# Shaping a nanobody against an HPt domain

The target is an HPt domain-containing protein from Rhodobacterales, and the binder is a nanobody of 120 residues. All structures and binding outcomes here are computational estimates, and none has been measured.

Target sequence: MIDWSQVKSLRADVGPEDFDEVVELFLEEVEEVVTRLKQDADVNELENDLHFLKGSAMNLGFSEFSALCQDGELRAAEGRGDEINLSKVVECYAVSKKAFVTDLPQVLH

Starting nanobody: QLQLVESGGGLVQPGGSLRLSCAASGFPIQFLSMAWVRQPHGKGLEYIATIYGLSGTTYYSDSVKGRFTISRDNAKNTLYLQMNSLKPEDTAMYYCARLKSLRDIENAYKGQGTQVTVSS

Computed backbone of the complex, before any changes:
């Protein structure tokens, strides 16, 4: 679910004093899009939205969420946007975020 | 230690182009969301453009969409604003900003600014 070696690599690259701010901004970026997919998805933006979510998730180690977004991006690119299970995308994000927030202090010590 | 230094402002004719630079030090810009904001003389701050940290996704205000381009060079730790088709209403002090929250330009850390003047 969470690639913790990627999380540690990101923290090393960012530096410990900026890492919390980077994570908080990243979650704001992602949640603007996830909320739109939940409430008012635009079929014409699905490919771009899922591309954004895939890349953002990969950088923060949300490996299962990133893979799900990649599958959705490919379907949207093929004009098959109506086949994407957006509820599963939103749920996968919520589970991934909970695991990340819950375990992060323990992993980084 | 954290420092943002804007440059590239100047006097330009309507329809002209200008490229602003912002040299950042004390933090790597590739991980932080960065923005350009401007302040016309005697007025409040106006949001111009954002580039999101990790994703690199860009957003623009309606007043500049299609004319301005935000970009960055992570190796040089430098943020850019390419401004095309400039208008007199683009005249302002332009600031590079490191955002603490995506929707709060007032509390962002900003440099000292570079003046852009668009006049015949």
């Amino acid at each position: 679910m969470i690639d913790w070696s990627q999380v540690k690599s990101l923290r090393a690259d960012v530096g410990p004093e900026d890492f919390d701010e980077v994570v908080e901004l990243f979650l704001e970026e992602v949640e603007e899009v996830v909320t739109r997919l939940k409430q008012d998805a635009d079929v014409n933006e699905l490919e771009n939205d899922l591309h954004f979510l895939k890349g953002s998730a990969m950088n923060l180690g949300f490996s299962e969420f990133s893979a799900l977004c990649q599958d959705g991006e490919l379907r949207a690119a093929e004009g098959r946007g109506d086949e994407i299970n957006l509820s599963k995308v939103v749920e996968c994000y919520a589970v991934s975020k909970k695991a990340f927030v819950t375990d992060l202090p323990q992993v980084l010590h | 230690q954290l420092q943002l230094v804007e440059s590239g402002g100047g006097l330009v004719q309507p329809g002209g182009s200008l490229r602003l630079s912002c040299a950042a030090s004390g933090f790597p810009i590739q991980f932080l969301s960065m923005a350009w904001v401007r302040q016309p003389h005697g007025k409040g701050l106006e949001y111009i453009a954002t580039i999101y940290g990790l994703s690199g996704t860009t957003y623009y205000s309606d007043s500049v969409k299609g004319r301005f381009t935000i970009s960055r060079d992570n190796a040089k730790n430098t943020l850019y604003l390419q401004m095309n088709s400039l208008k007199p209403e683009d005249t302002a002090m332009y600031y590079c900003a490191r955002l603490k929250s995506l929707r709060d330009i007032e509390n962002a850390y900003k440099g000292q600014g570079t003046q852009v003047t668009v006049s015949s």

Residues are numbered sequentially along each chain, without an antibody numbering scheme. Target residues are always labelled as such; the rest belong to the binder.

The starting design, our first lead, sits against the target's helices. F31, L32 and L54 cover a largely hydrophobic patch that includes target L10, V14, V22 and F26, while S55 rests on target F52. Much of the remaining site is acidic. R98 forms salt bridges with target D18 and E21, and R103 with target E32, while S33, Y52, S101 and L102 meet the stretch carrying target E28, E29 and E32.

## Round 1

Variant Y52->K + T57->Y + L102->K behaves in the prediction as a severely compromised binder. In the current lead, Y52 lies against target E29 and hydrogen-bonds to target E32, T57 grazes target F52, and L102 covers target L25, E28 and E29. The variant cannot be placed reliably. Lysines look attractive beside glutamates, but their charge may not repay lost packing.

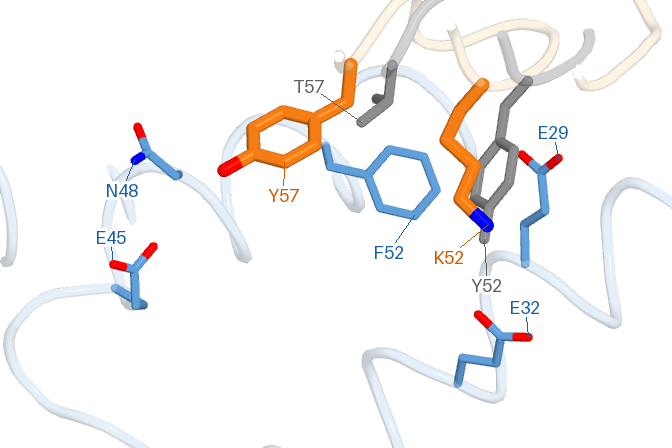
Y52->K and T57->Y near target E29, E32 and F52, with old side chains gray, new ones orange and target residues blue. Each close-up shows one of several predicted models, with close polar atoms joined by dashes; the text counts only contacts that most of the models share.

## Round 2

On this prediction, Y52->N would make binding weaker. Asparagine can still form hydrogen bonds, but it is shorter than tyrosine and has no ring to lay against target E29. Lost reach and surface are plausible causes, although the variant's position is uncertain.

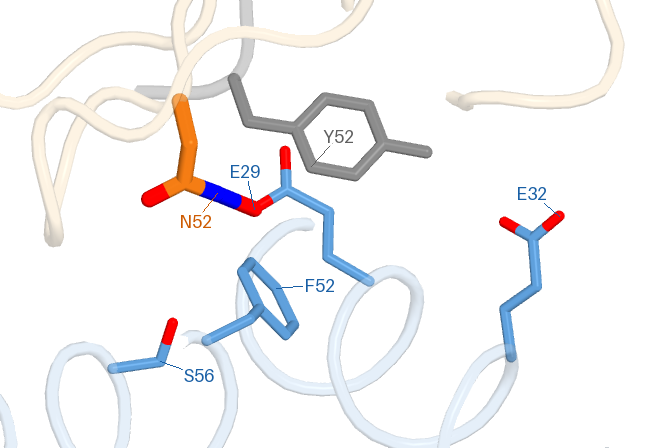
Y52->N beside target E29, E32, F52 and S56.

## Round 3

The sequence containing Y52->K + K100->M + R103->H is predicted to bind far more loosely. It replaces the tyrosine ring, a lysine that only brushes target E21 and L25, and the arginine paired with target E32. Histidine, usually neutral, would probably sustain that salt bridge poorly, but no dependable structure emerges and the three effects cannot be separated.

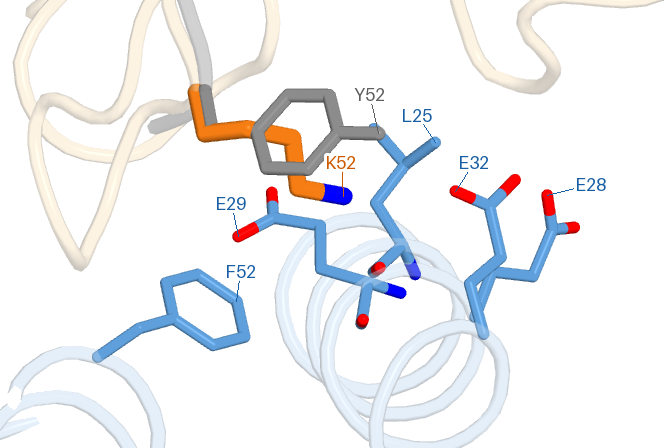
Y52->K, overlaid on the lead's pose, near target E29, E32 and F52.

## Round 4

The complex with the binder bearing L32->Y + L54->F + T57->D is predicted to be tighter than with the current lead. L32 touches target E21 and V22, whereas Y32 lies against target V14, D18 and V22 and hydrogen-bonds to that aspartate. F54 keeps leucine's contacts with target F26 and N59, adds target L10, V22 and S56, and makes a backbone hydrogen bond to target N59. D57 settles against target F52.

Elsewhere, S55 gains contact with target G55, while F31 leaves target V22. The hydrogen bonds from Y52 to target E32 and from the G53 backbone to target E29 also disappear. Fuller coverage of the hydrophobic patch may outweigh these losses. All three mutations are carried forward.

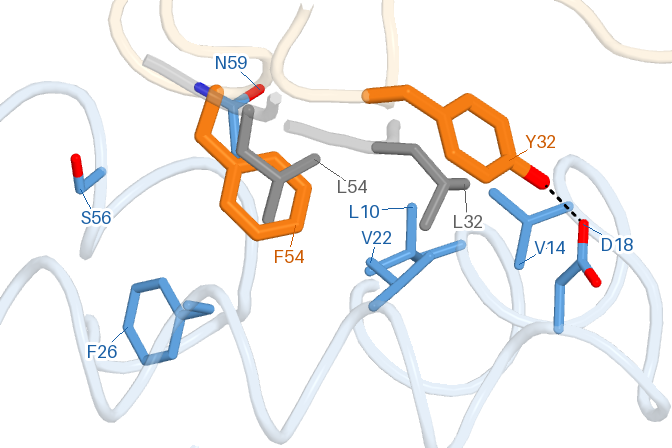
L54->F and L32->Y among target L10, V14, D18, V22, F26 and N59.

## Round 5

If the binder is given F54->L, it is expected to bind much worse. This reversion isolates the ring that spans target L10, V22, F26, S56 and N59, and leaves no trustworthy docking. Leucine is also hydrophobic, so phenylalanine's size and flat shape probably matter.

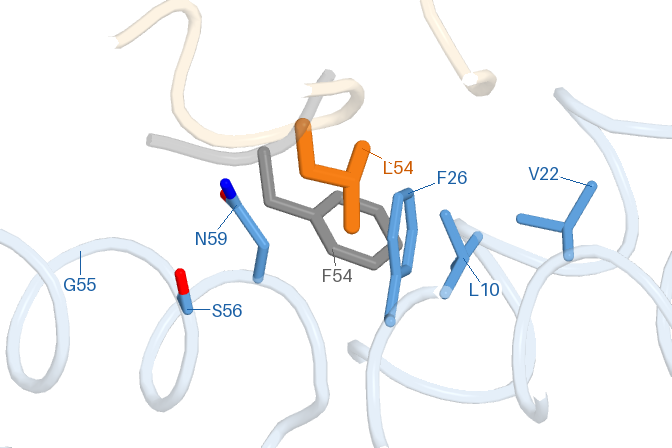
F54->L beside target L10, V22, F26 and N59.

## Round 6

Variant F31->D + S33->N + F54->Y is modelled as a much poorer binder. In the current lead, F31 contacts target L10, D13 and V14, and S33 hydrogen-bonds to target E29. The new contacts are unresolved. Aspartate may be repelled by target D13, and the Y54 hydroxyl may be costly to bury, but neither is tested alone.

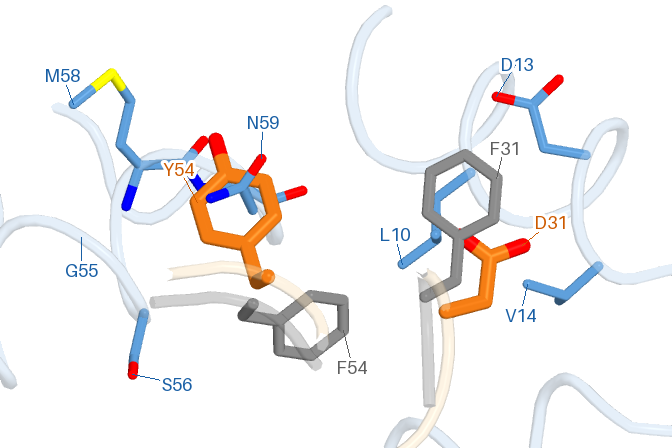
F54->Y and F31->D, overlaid on the lead's pose, near target L10, D13, V14 and N59.

## Round 7

On this prediction, D57->T would weaken binding. Aspartate rests against target F52, which threonine hardly reaches. Y32 also loses target V14, and F54 loses target S56. Since D57 shows no salt bridge, its value may lie in how it seats the binding loops.

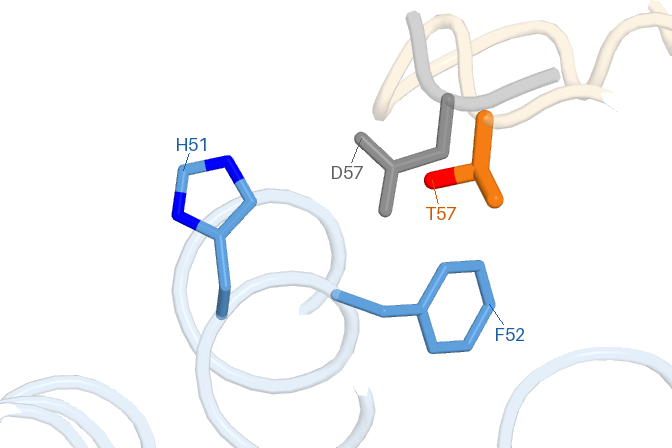
D57->T beside target H51 and F52.

## Round 8

The sequence containing S55->I is computed to bind much more loosely. Serine fits against target F52 and G55, where glycine's lack of a side chain allows a close approach to the helix. Bulky, branched isoleucine probably crowds this spot, though the model offers no firm placement to confirm it.

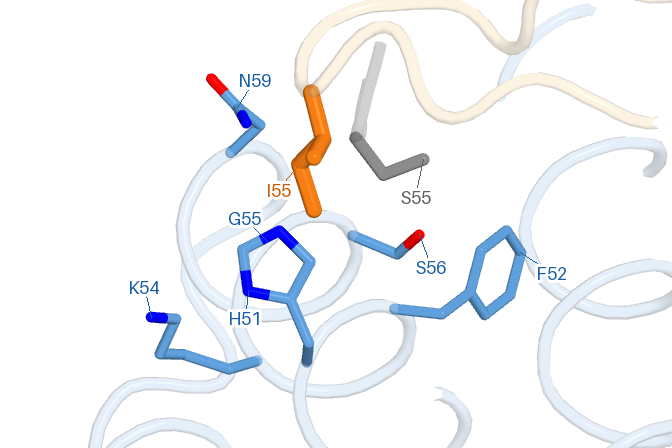
S55->I, overlaid on the lead's pose, near target F52, G55 and S56.

## Round 9

The complex formed with F31->V + Y32->L + D57->H is expected to be far looser than with the current lead. Two rings covering target L10, D13, V14, D18 and V22 give way to smaller side chains, and the aspartate on target F52 is replaced. Reduced coverage is a reasonable guess, but the binding geometry is unsettled.

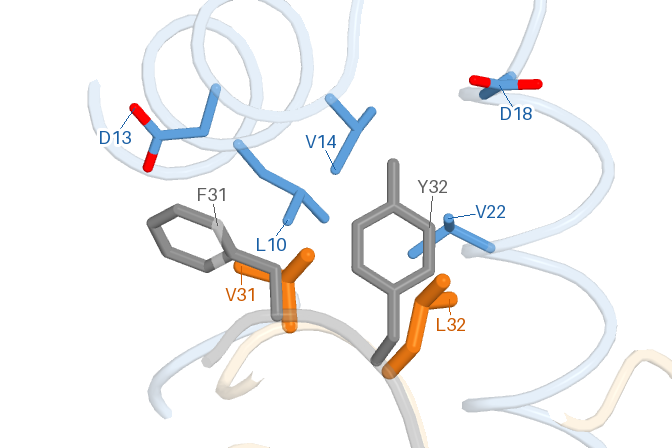
F31->V and Y32->L near target L10, D13, V14, D18 and V22.

## Round 10

Given L102->W, the binder is predicted to bind much worse. Leucine lies along target E28 and E29 and makes a backbone hydrogen bond to the former. Tryptophan may be too large to preserve that arrangement; its own contacts cannot be assigned with confidence.

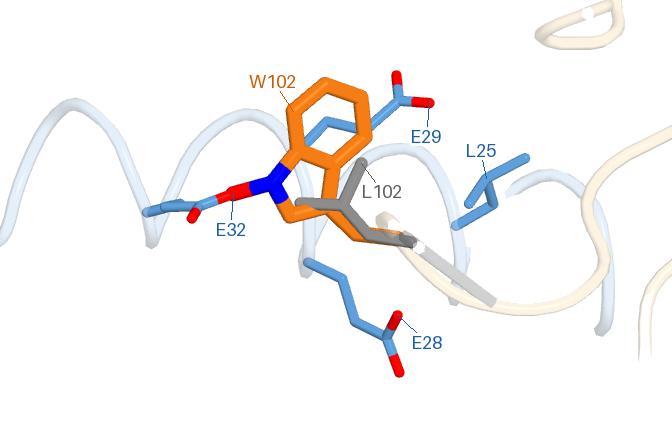
L102->W beside target L25, E28, E29 and E32.

## Round 11

Variant Y52->L comes out of the calculation as a badly compromised binder. In the current lead, tyrosine contacts target E29 and F52, and the leucine variant finds no convincing fit. Together with round 2, this suggests that neither a small polar group nor an aliphatic one substitutes for the ring.

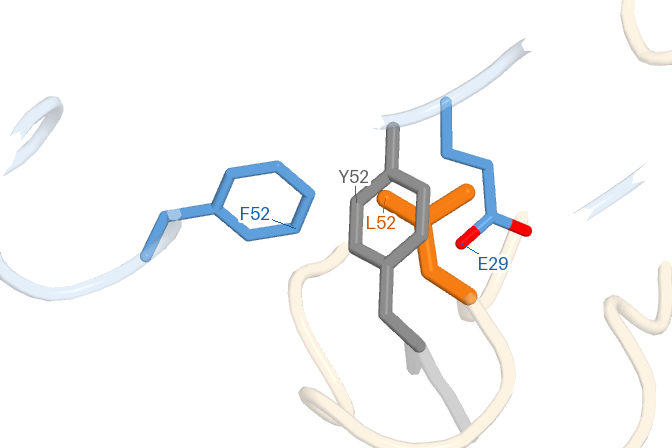
Y52->L beside target E29 and F52.

## Round 12

On this prediction, Y32->F would make binding stronger. Phenylalanine retains the contacts with target V14, D18 and V22 and gives up the hydrogen bond to target D18. The contacts alone do not explain the gain. Perhaps that bond never repays the cost of stripping water from the hydroxyl. F32 joins the current lead.

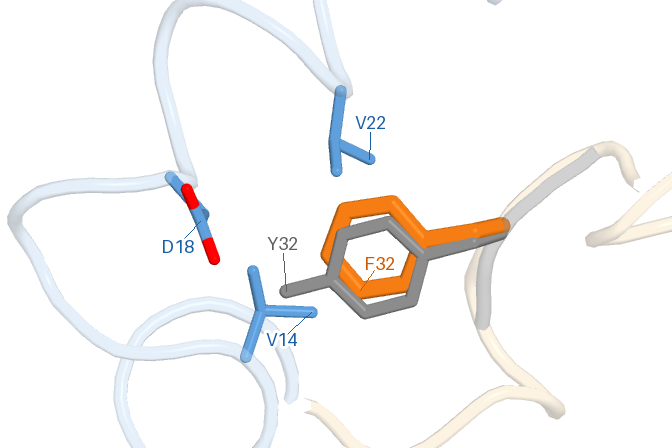
Y32->F beside target V14, D18 and V22.

## Round 13

The sequence containing F31->K + Y52->L + S101->K is predicted to bind far more loosely. K31 keeps target D13 and V14 but loses target L10, while L52 still touches target E29 and F52. K101 gives up serine's hydrogen bond to target E28 and only skims the surface. R103 gains a salt bridge with target E32, but D57 leaves target F52. Poorer packing seems to outweigh the added charge attraction.

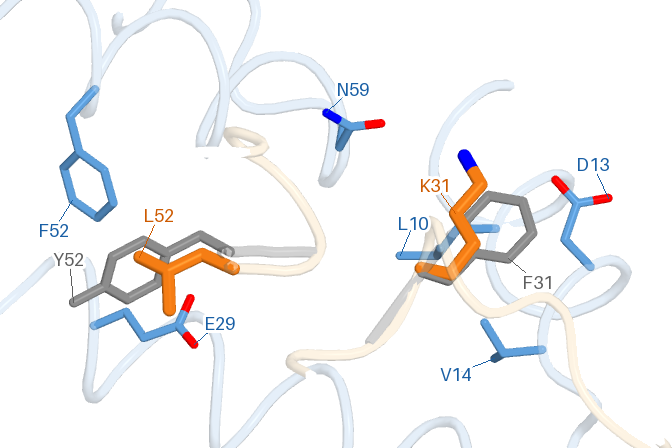
F31->K and Y52->L near target L10, D13, V14, E29 and F52.

## Round 14

The modelled complex with F54->L + K100->S + L102->Y is looser than with the current lead. L54 keeps most of the ring's contacts but loses target S56, S100 draws back from target E21, and Y102 trades target L25 for target E32. Meanwhile, S55 reaches target S56 and D57 hydrogen-bonds to the backbone of target F52. These gains may help explain why the setback is smaller than in round 5.

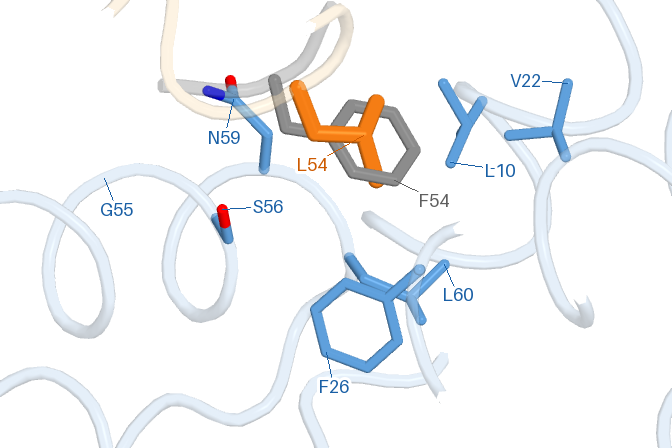
F54->L among target L10, V22, F26, S56 and N59.

## Round 15

If the binder receives F32->Y + K100->V + L102->R, it is expected to bind much worse. This restores the hydroxyl at position 32 and replaces both the lysine on target E21 and the leucine on target L25, E28 and E29. No reliable arrangement results. An earlier lead accommodates Y32, so the other two mutations probably contribute.

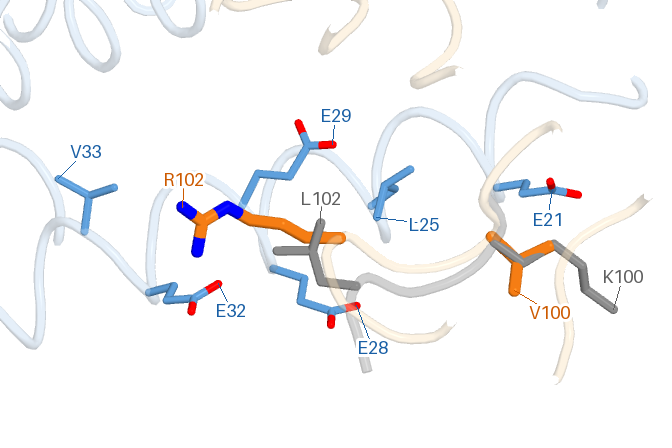
L102->R and K100->V, overlaid on the lead's pose, near target E21, L25, E28 and E29.

## Round 16

Variant S101->R behaves in the model as an improved binder. Serine hydrogen-bonds to target E28, whereas arginine lies against that glutamate and forms a salt bridge with it. Target E32 also gains a contact from L102 and a salt bridge from R103. Arginine's length and broad charged tip appear to suit this acidic stretch, and the mutation is kept.

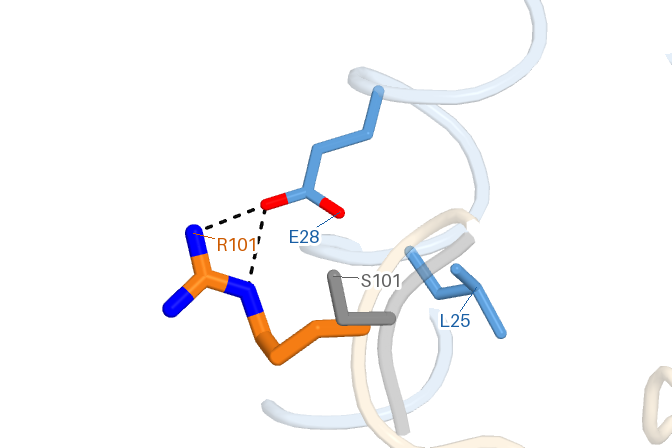
S101->R beside target L25 and E28.

## What this target wants from a binder

The best design overall carries L32->F + L54->F + T57->D + S101->R. It is predicted to bind far better than the start, with a confidently modelled interface.

Final nanobody: QLQLVESGGGLVQPGGSLRLSCAASGFPIQFFSMAWVRQPHGKGLEYIATIYGFSGDTYYSDSVKGRFTISRDNAKNTLYLQMNSLKPEDTAMYYCARLKRLRDIENAYKGQGTQVTVSS

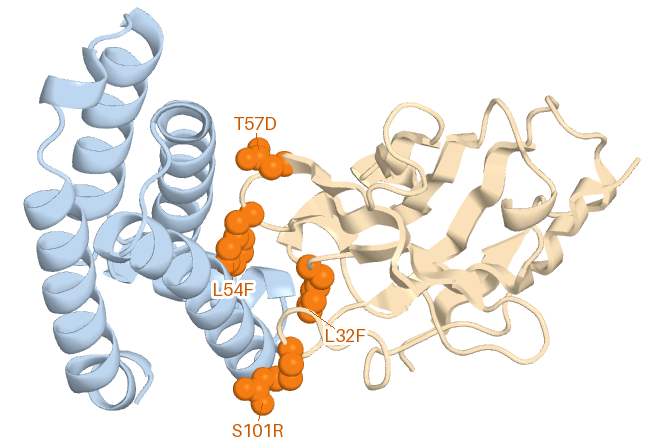
The final complex, with the target pale blue, the binder pale orange and the side chains that differ from the start as orange spheres.

The predictions favor phenylalanines at binder positions 31, 32 and 54, covering target L10, V14, V22 and F26. Single mutations support F32 and F54, while F31 is only changed alongside others. Around target F52, they favor tyrosine at binder position 52, a small serine at 55 and aspartate at 57.

Along the acidic surface, the favored design pairs R98 with target D18 and E21, R101 with target E28, and R103 with target E32. A medium-sized L102 supplies packing, and S33 and Y109 hydrogen-bond to target E29 and E21, respectively.

The predictions argue against replacing the rings at binder positions 52 and 54 with smaller side chains, or placing isoleucine at 55 or tryptophan at 102. They also discourage trading packing for positive charge: every variant with lysine or arginine at 31, 52 or 102 fares far worse, although each carries other mutations too.